# Reading a nanobody interface on a fungal SAM domain

The target is a SAM domain-containing protein from the Glomeraceae fungi, possibly just one domain of it.

Target sequence: MSSWAETIKLWETERLISFLRSDSKLEGLELDDNFFTKLSDENITGDLFLKLTGWKFKEYGMTLRQALELEDYIKDLYNRKGALGVHYVKGTGSKSSDHPN

The binder is a 118-residue nanobody, numbered sequentially along its chain rather than by an antibody scheme.

Starting design: QVQLVESGGGLVQPGGSLRLSCAASGFTFSSYFMNWYRQVPGQGLEWVTSIFKDGKTFYADSVKGRFTVSRDNPKSTVSLQMNSLKPEDTGVYYCMAFGSPLDGDEHWGQGTQVTVSS

Here is the predicted structure of the unmutated complex.
């Protein structure tokens, strides 16, 4: 069984950045290009990203609020089961269950 | 009501090509990153490819160079071009839409069968 953290841990930097730019939960933080450039310049992989703390995010020029919310985001990734962490439910609409078979 | 409907599967000889399509409705398609997974006989689900909102694409090592994912946001579709198909590519291919891992808002299609066999 794997969490989203275990899934993201395997990702190279470019994939991590595309994911973070695409994650709707992060849209309210208004992460700017400087943050993503720092991740790229330091070759922050998914594994390394998961180890970042609020202190390190502050070094990347984030506000205290952004840093703390990113730290919470990372903690939540450890608690959330990944797409393959359980038998997934078939698509929504008229079909829904814990196990599609 | 959210729907993802895959199509384009079928029987093809090794070395052949197929193009899968996934039509989406009931949600704001451009706000989701799109994925293809496959269920290989006797194995669990395997991630195949993703296309993110920024247009960047990523592939499992087993399909790099042979498969190409694309999306058409105005038509709410994602496509998977599969070239140089191998028997190992046989399986049920599922389209999946994901807004964020933290909101549990993942949507799966019913799957389309791809069979690569002589």
């Amino acid at each position: 069984m794997s969490s989203w953290a275990e899934t993201i841990k395997l990702w190279e930097t470019e994939r991590l950045i595309s994911f973070l730019r695409s994650d709707s939960k992060l849209e309210g933080l208004e992460l700017d290009d400087n943050f993503f450039t720092k991740l790229s310049d330091e070759n922050i992989t998914g594994d390394l990203f998961l180890k970042l703390t609020g202190w390190k995010f502050k070094e990347y020029g984030m506000t205290l609020r952004q840093a703390l919310e990113l730290e919470d985001y990372i903690k939540d990734l450890y608690n959330r089961k990944g797409a393959l962490g359980v038998h997934y439910v078939k698509g929504t609409g008229s079909k829904s269950s814990d196990h599609p078979n | 009501q959210v729907q993802l409907v895959e199509s384009g599967g079928g029987l093809v000889q090794p070395g052949g090509s197929l193009r899968l399509s996934c039509a989406a409705s009931g949600f704001t398609f451009s706000s989701y990153f799109m994925n293809w997974y496959r269920q290989v006989p006797g194995q669990g689900l395997e991630w195949v490819t993703s296309i993110f909102k920024d247009g960047k694409t990523f592939y499992a090592d087993s399909v790099k160079g042979r498969f190409t994912v694309s999306r058409d946001n105005p038509k709410s579709t994602v496509s998977l071009q599969m070239n140089s198909l191998k028997p190992e590519d046989t399986g049920v291919y599922y389209c999946m839409a994901f807004g964020s891992p933290l909101d549990g808002d993942e949507h799966w299609g019913q799957g389309t069968q791809v069979t690569v066999s002589s």

The site is largely helical. The binder's CDR1 and CDR2 face the target stretch from E14 to E27, CDR3 reaches the target's W4, D23 to K25 and Y73 to R80, and the framework meets its R15, L84 and Y88.

Every structure and outcome here comes from a prediction model, and nothing was measured. Each design alters the best one so far, the incumbent. Substituted residues always belong to the binder, and the residues they contact belong to the target.

## 1. G104→W

G104, in CDR3, only grazes the target's R80. Predicted binding after G104→W is far worse than that of the starting design, and no reliable pose emerges. The large indole may not fit, or the loop may miss glycine's flexibility.

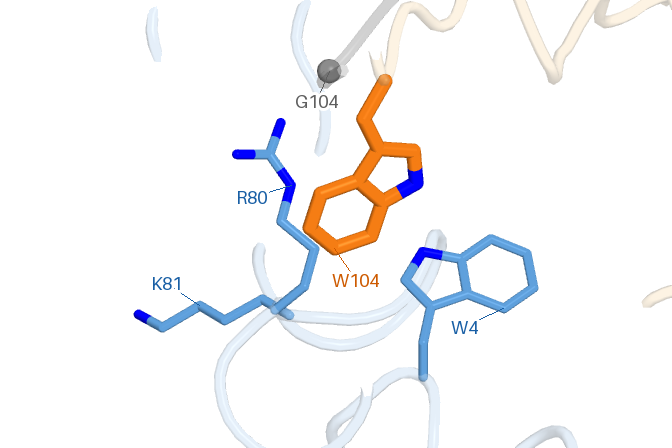
G104→W overlaid on the earlier pose near target W4, R80 and K81, with the old side chain gray, the new one orange and target residues blue. Each close-up shows one of several predicted models, with close polar atoms joined by dashes; the description keeps to bonds found in a majority of the models.

## 2. S50→Y/F98→W/G99→D

S50 in CDR2 brushes R15. In CDR3, F98 rests on W4 and the G99 backbone hydrogen-bonds to S24. With these substitutions in place, the target is predicted to be engaged far worse than by the incumbent. The model cannot place the binder with confidence. Added bulk or a charge near the target's D23 could be responsible.

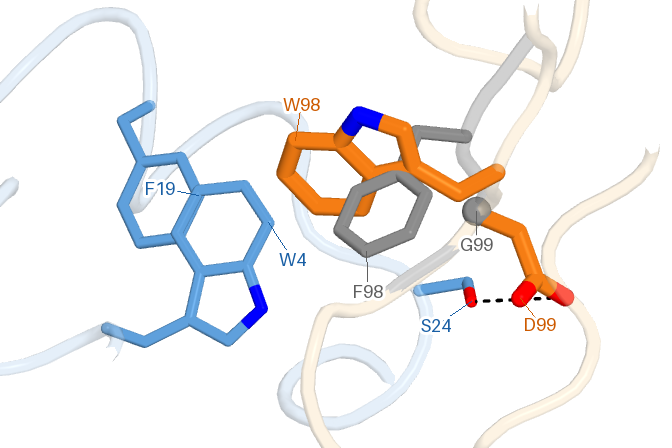
G99→D and F98→W with target W4, F19 and S24.

## 3. K53→Q/S100→Q/L102→M

K53 in CDR2 bonds to S22 and forms a salt bridge with E27. In CDR3, S100 hydrogen-bonds to D23 and touches K25, while L102 nestles among Y73, D76, L77 and R80. In the model, this binder appears to fall far short of the incumbent, with no dependable pose. Glutamine cannot make the salt bridge, though any of the substitutions might be at fault.

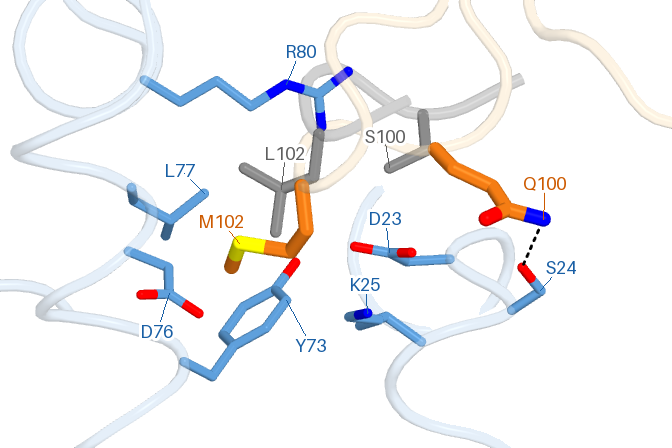
L102→M and S100→Q with target D23, K25, Y73, L77 and R80.

## 4. F98→V/S100→D/P101→L

F98 touches W4 and S100 bonds to D23. P101 lies against W4 and F19, its backbone bonded to R80. Predicted binding is far worse than the incumbent's, and the pose is uncertain. Aspartate may repel the target's D23, and losing proline may loosen the loop.

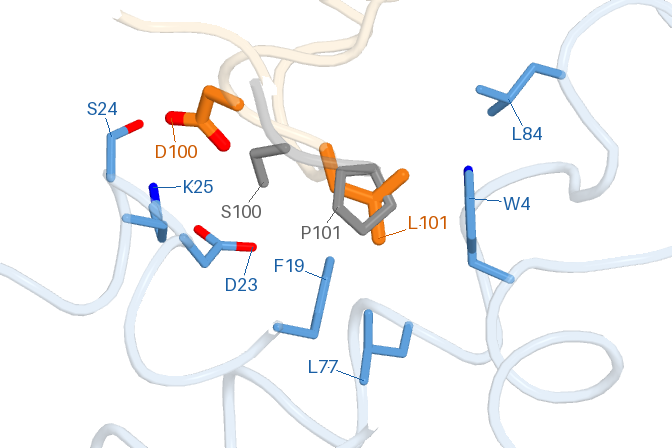
P101→L and S100→D with target W4, F19, D23 and L77.

## 5. G99→T

G99 holds S24 through its backbone alone. With G99→T in place, the target is predicted to be engaged better, and this design becomes the incumbent.

Threonine keeps the backbone bonds and adds a side-chain hydrogen bond to S24, which probably explains the gain. The pose shifts: the binder's F33 reaches D23, while its K53 loses a backbone bond to S22 and its F58 leaves E14.

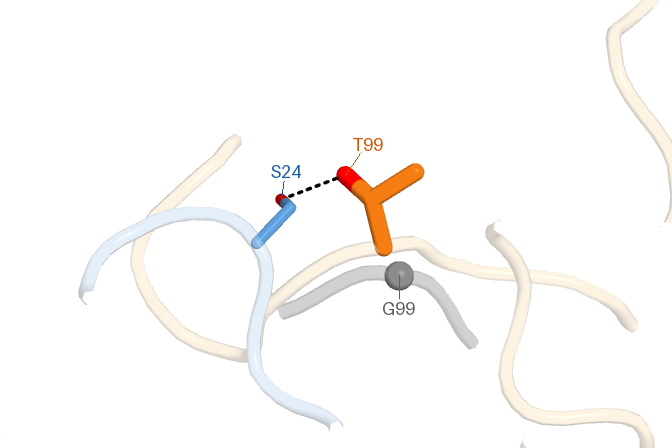
G99→T with target S24.

## 6. L102→D/D103→E

L102 now touches K25 as well as Y73, D76, L77 and R80, while D103 skims K25, R80 and L84. The modelled binder appears to underperform the incumbent badly and finds no convincing pose. One plausible cause is a carboxylate replacing leucine in a partly hydrophobic pocket beside the target's D76.

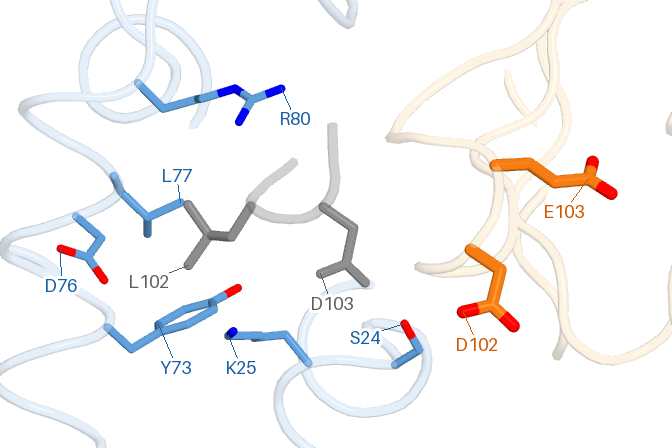
L102→D and D103→E overlaid on the earlier pose, with target K25, Y73, D76, L77 and R80.

## 7. F52→I

F52, in CDR2, lies against S18 and F19. Predicted binding after F52→I is far worse than the incumbent's, with no trustworthy pose. Isoleucine is still hydrophobic, so this lone substitution suggests that the ring's flat shape and reach matter.

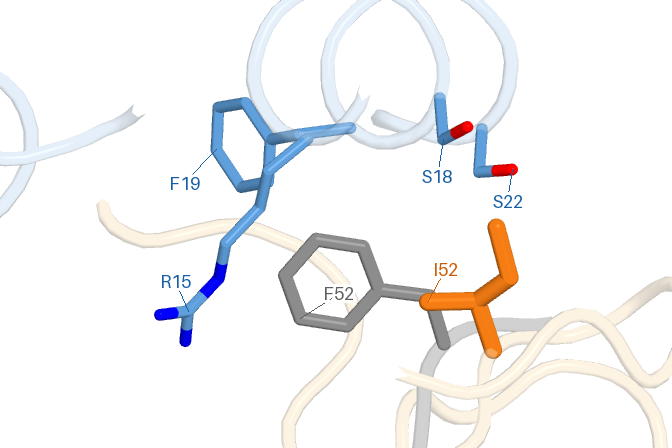
F52→I with target R15, S18, F19 and S22.

## 8. K53→N/Y59→R/P101→D

K53 contacts S22 and E27, Y59 in CDR2 has no lasting contact, and P101 meets W4, F19, L77 and R80. The target is predicted to be engaged far worse than by the incumbent, and the binder's placement is unresolved. Losing the salt bridge and putting a charge on a hydrophobic patch are both plausible costs.

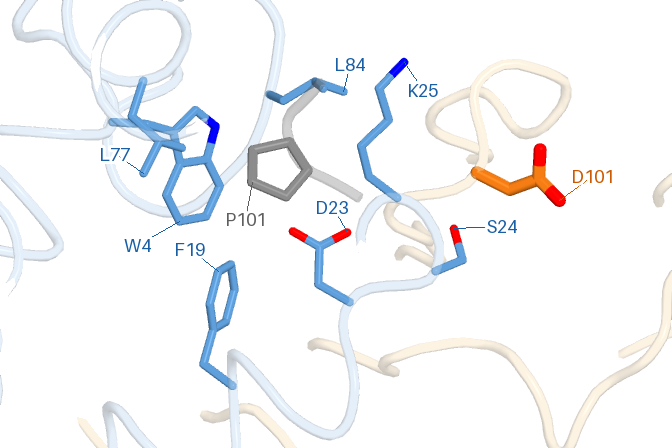
P101→D overlaid on the earlier pose, with target W4, F19 and L77.

## 9. F52→Y/F58→A/F98→L

F52 covers S18 and F19, F58 in CDR2 leans on R15, and F98 touches W4. In the model, this binder appears to underperform the incumbent.

Y52 hydrogen-bonds to R15 and lies along R15, S18, F19 and S22. A58 and L98 keep their predecessors' partners, but smaller side chains probably cover them less well. In the shifted pose, the binder's K53 regains its backbone bond to S22 and its F33 loses D23.

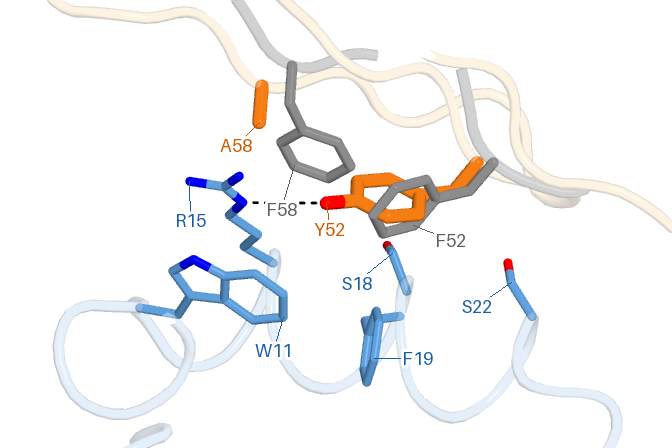
F52→Y and F58→A with target R15, S18, F19 and S22.

## 10. F98→D/S100→I/L102→Y

F98 sits on W4, S100 bonds to D23, and L102 fills the pocket around L77. Predicted binding is far worse than the incumbent's, and no pose is credible. The substitutions trade a ring for a charge, remove a hydroxyl and enlarge the pocket residue, and their effects cannot be separated.

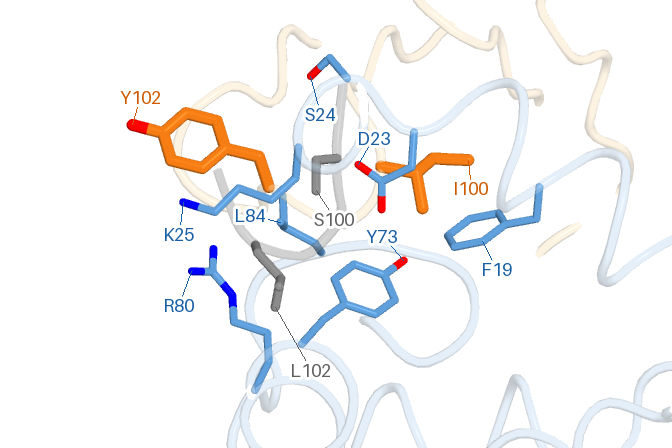
L102→Y and S100→I overlaid on the earlier pose, with target D23, K25, Y73 and R80.

## 11. S31→K/F52→Y

S31, in CDR1, makes no consistent contact, and F52 rests on S18 and F19. With both substitutions in place, the target is predicted to be engaged better, making this the new incumbent.

The pose shifts, and Y52 keeps the ring contacts while hydrogen-bonding to R15. That bond is the likeliest benefit, although K31, still without a steady partner, could help indirectly. The result also suggests that design 9 suffered from F58→A or F98→L.

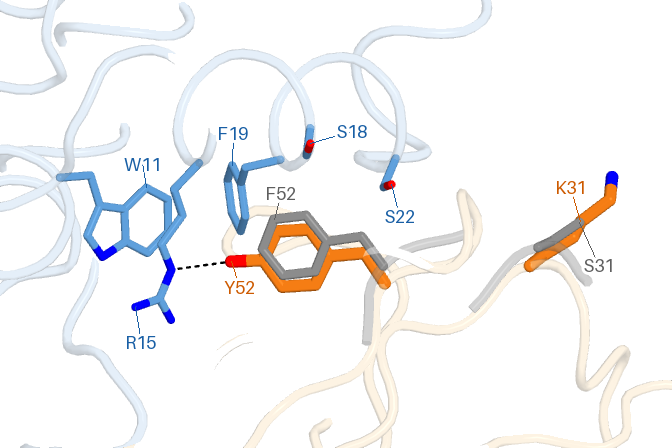
F52→Y and S31→K with target R15, S18 and F19.

## 12. G104→R

G104 makes only glancing contact with R80. With G104→R in place, the modelled binder appears to roughly match the incumbent, which stays. Arginine also just grazes R80, and a shift brings the binder's framework Y37 onto L84. Glycine therefore seems dispensable here, and a flexible side chain may find room where tryptophan could not.

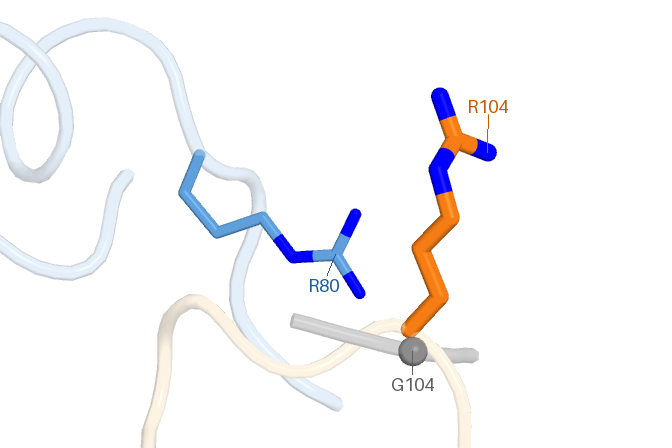
G104→R with target R80.

## 13. Y52→E/L102→S

Y52 bonds to R15 and covers S18 and F19, while L102 occupies its pocket. Predicted binding is far worse than the incumbent's, without a settled pose. Glutamate could in principle pair with R15, but both substitutions remove nonpolar surface that the interface probably needs.

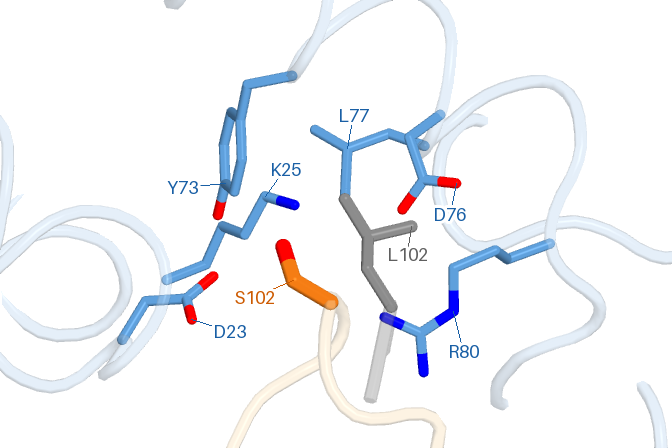
L102→S with target K25, Y73, D76, L77 and R80.

## 14. F98→V/L102→M

F98 touches W4 and F19 in the incumbent, and L102 contacts K25, Y73, D76, L77 and R80. With these substitutions, the target is predicted to be engaged far worse.

V98 has no stable contact, and M102 loses Y73 despite gaining a backbone bond to R80. As the pose moves, the binder's W47 leaves R15 and its P101 leaves L77, though its K53 bonds to the S22 backbone. Thinner hydrophobic packing probably outweighs the added bonds.

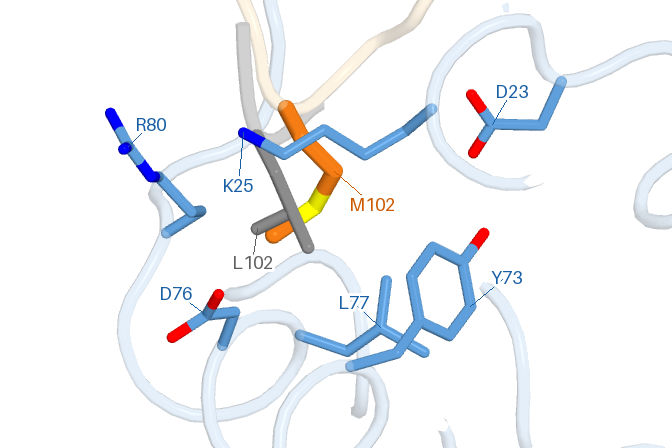
L102→M with target K25, Y73, D76, L77 and R80.

## 15. F58→Y/G104→Y/D105→N

F58 lies on R15 and S18, G104 skims R80, and D105 in CDR3 has no regular partner. In the model, this binder appears to outbind the incumbent, and it takes over.

Y58 keeps R15, loses S18 and hydrogen-bonds to E14. Y104 settles against R80, N105 remains unengaged, and the shifted pose puts the binder's Y37 on L84. Either tyrosine could explain the gain, since a hydroxyl suits glutamate and a ring suits arginine, but no substitution is isolated.

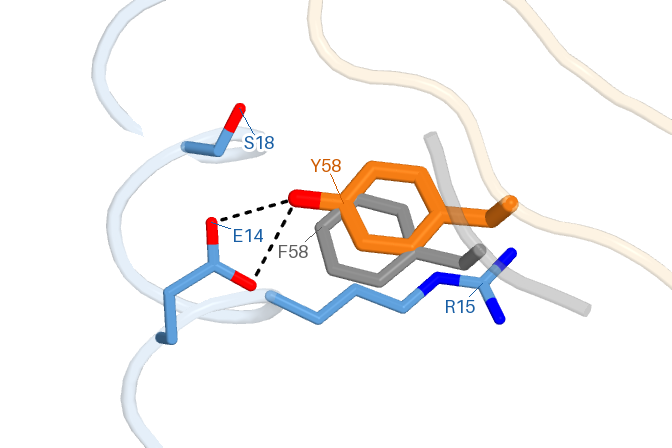
F58→Y with target E14, R15 and S18.

## 16. N35→I/Y58→W/E106→L

Y58 bonds to E14 and leans on R15. Neither N35 in CDR1 nor E106 in CDR3 steadily touches the target. Predicted binding is far worse than the incumbent's, with no reliable pose. Tryptophan lacks the hydroxyl that reaches E14, and the other substitutions might disturb the binder's own structure.

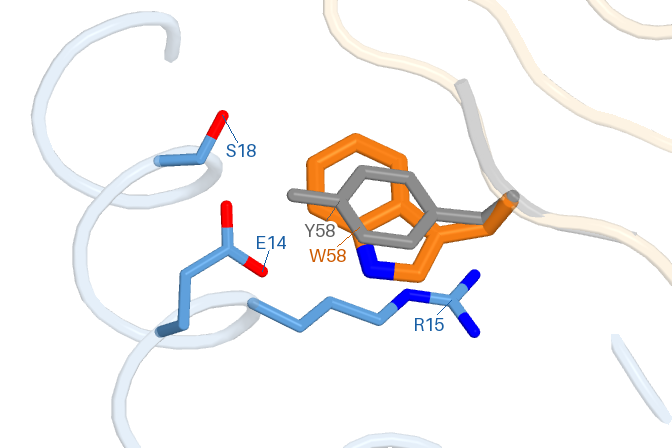
Y58→W overlaid on the earlier pose, with target E14, R15 and S18.

## 17. F33→Y/D54→Y

F33 in CDR1 sits against F19, S22 and D23, and D54 in CDR2 hydrogen-bonds to S18. The target is predicted to be engaged far worse than by the incumbent, and the pose is undetermined. Position 33 may lack room for a hydroxyl, or a ring at 54 may crowd the helix.

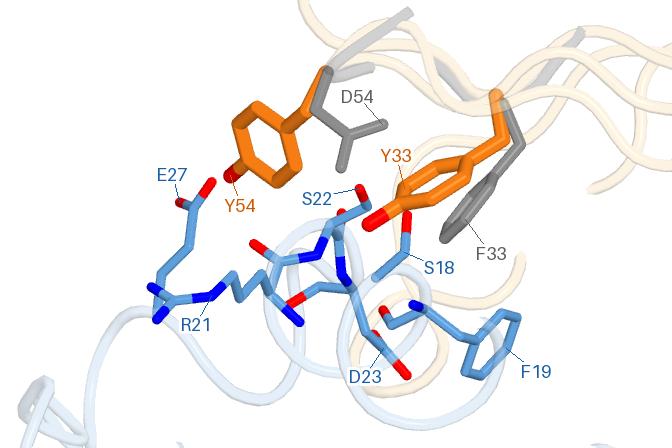
F33→Y and D54→Y overlaid on the earlier pose, with target S18, F19, S22 and D23.

## What this target wants

Design 15 is the best overall, carrying S31→K/F52→Y/F58→Y/G99→T/G104→Y/D105→N. Its predicted binding is far better than the starting design's, although the modelled interface is only moderately certain.

Final design: QVQLVESGGGLVQPGGSLRLSCAASGFTFSKYFMNWYRQVPGQGLEWVTSIYKDGKTYYADSVKGRFTVSRDNPKSTVSLQMNSLKPEDTGVYYCMAFTSPLDYNEHWGQGTQVTVSS

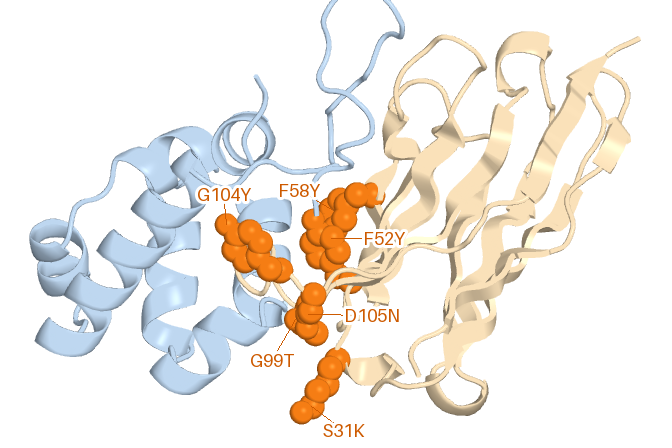
The final complex, with the target pale blue, the binder pale orange and side chains that differ from the start as orange spheres.

The predictions favor keeping the binder's hydrophobic CDR3 contacts: F98 on the target's W4, P101 on W4, F19 and L77, and L102 between K25, Y73, D76, L77 and R80. Every design that changes one of these ranks lower, though always with other substitutions alongside. Between them, small hydroxyl side chains suit the site, with T99 bonding to the target's S24 and S100 to its D23.

Along the target's E14 to E27 stretch, the predictions favor rings and complementary polar groups. The binder's F33 covers F19, its Y52 and Y58 bond to R15 and E14, its D54 bonds to S18, and its K53 and K56 pair with E27 and E14. Across the site, tyrosine at binder position 104 appears to suit the target's R80.

The changes to avoid, by these predictions, are isoleucine at 52, tryptophan at 104 and, less certainly, smaller or charged residues at the hydrophobic contacts. The designs that advance keep the main packing and add a hydrogen bond to a nearby target residue.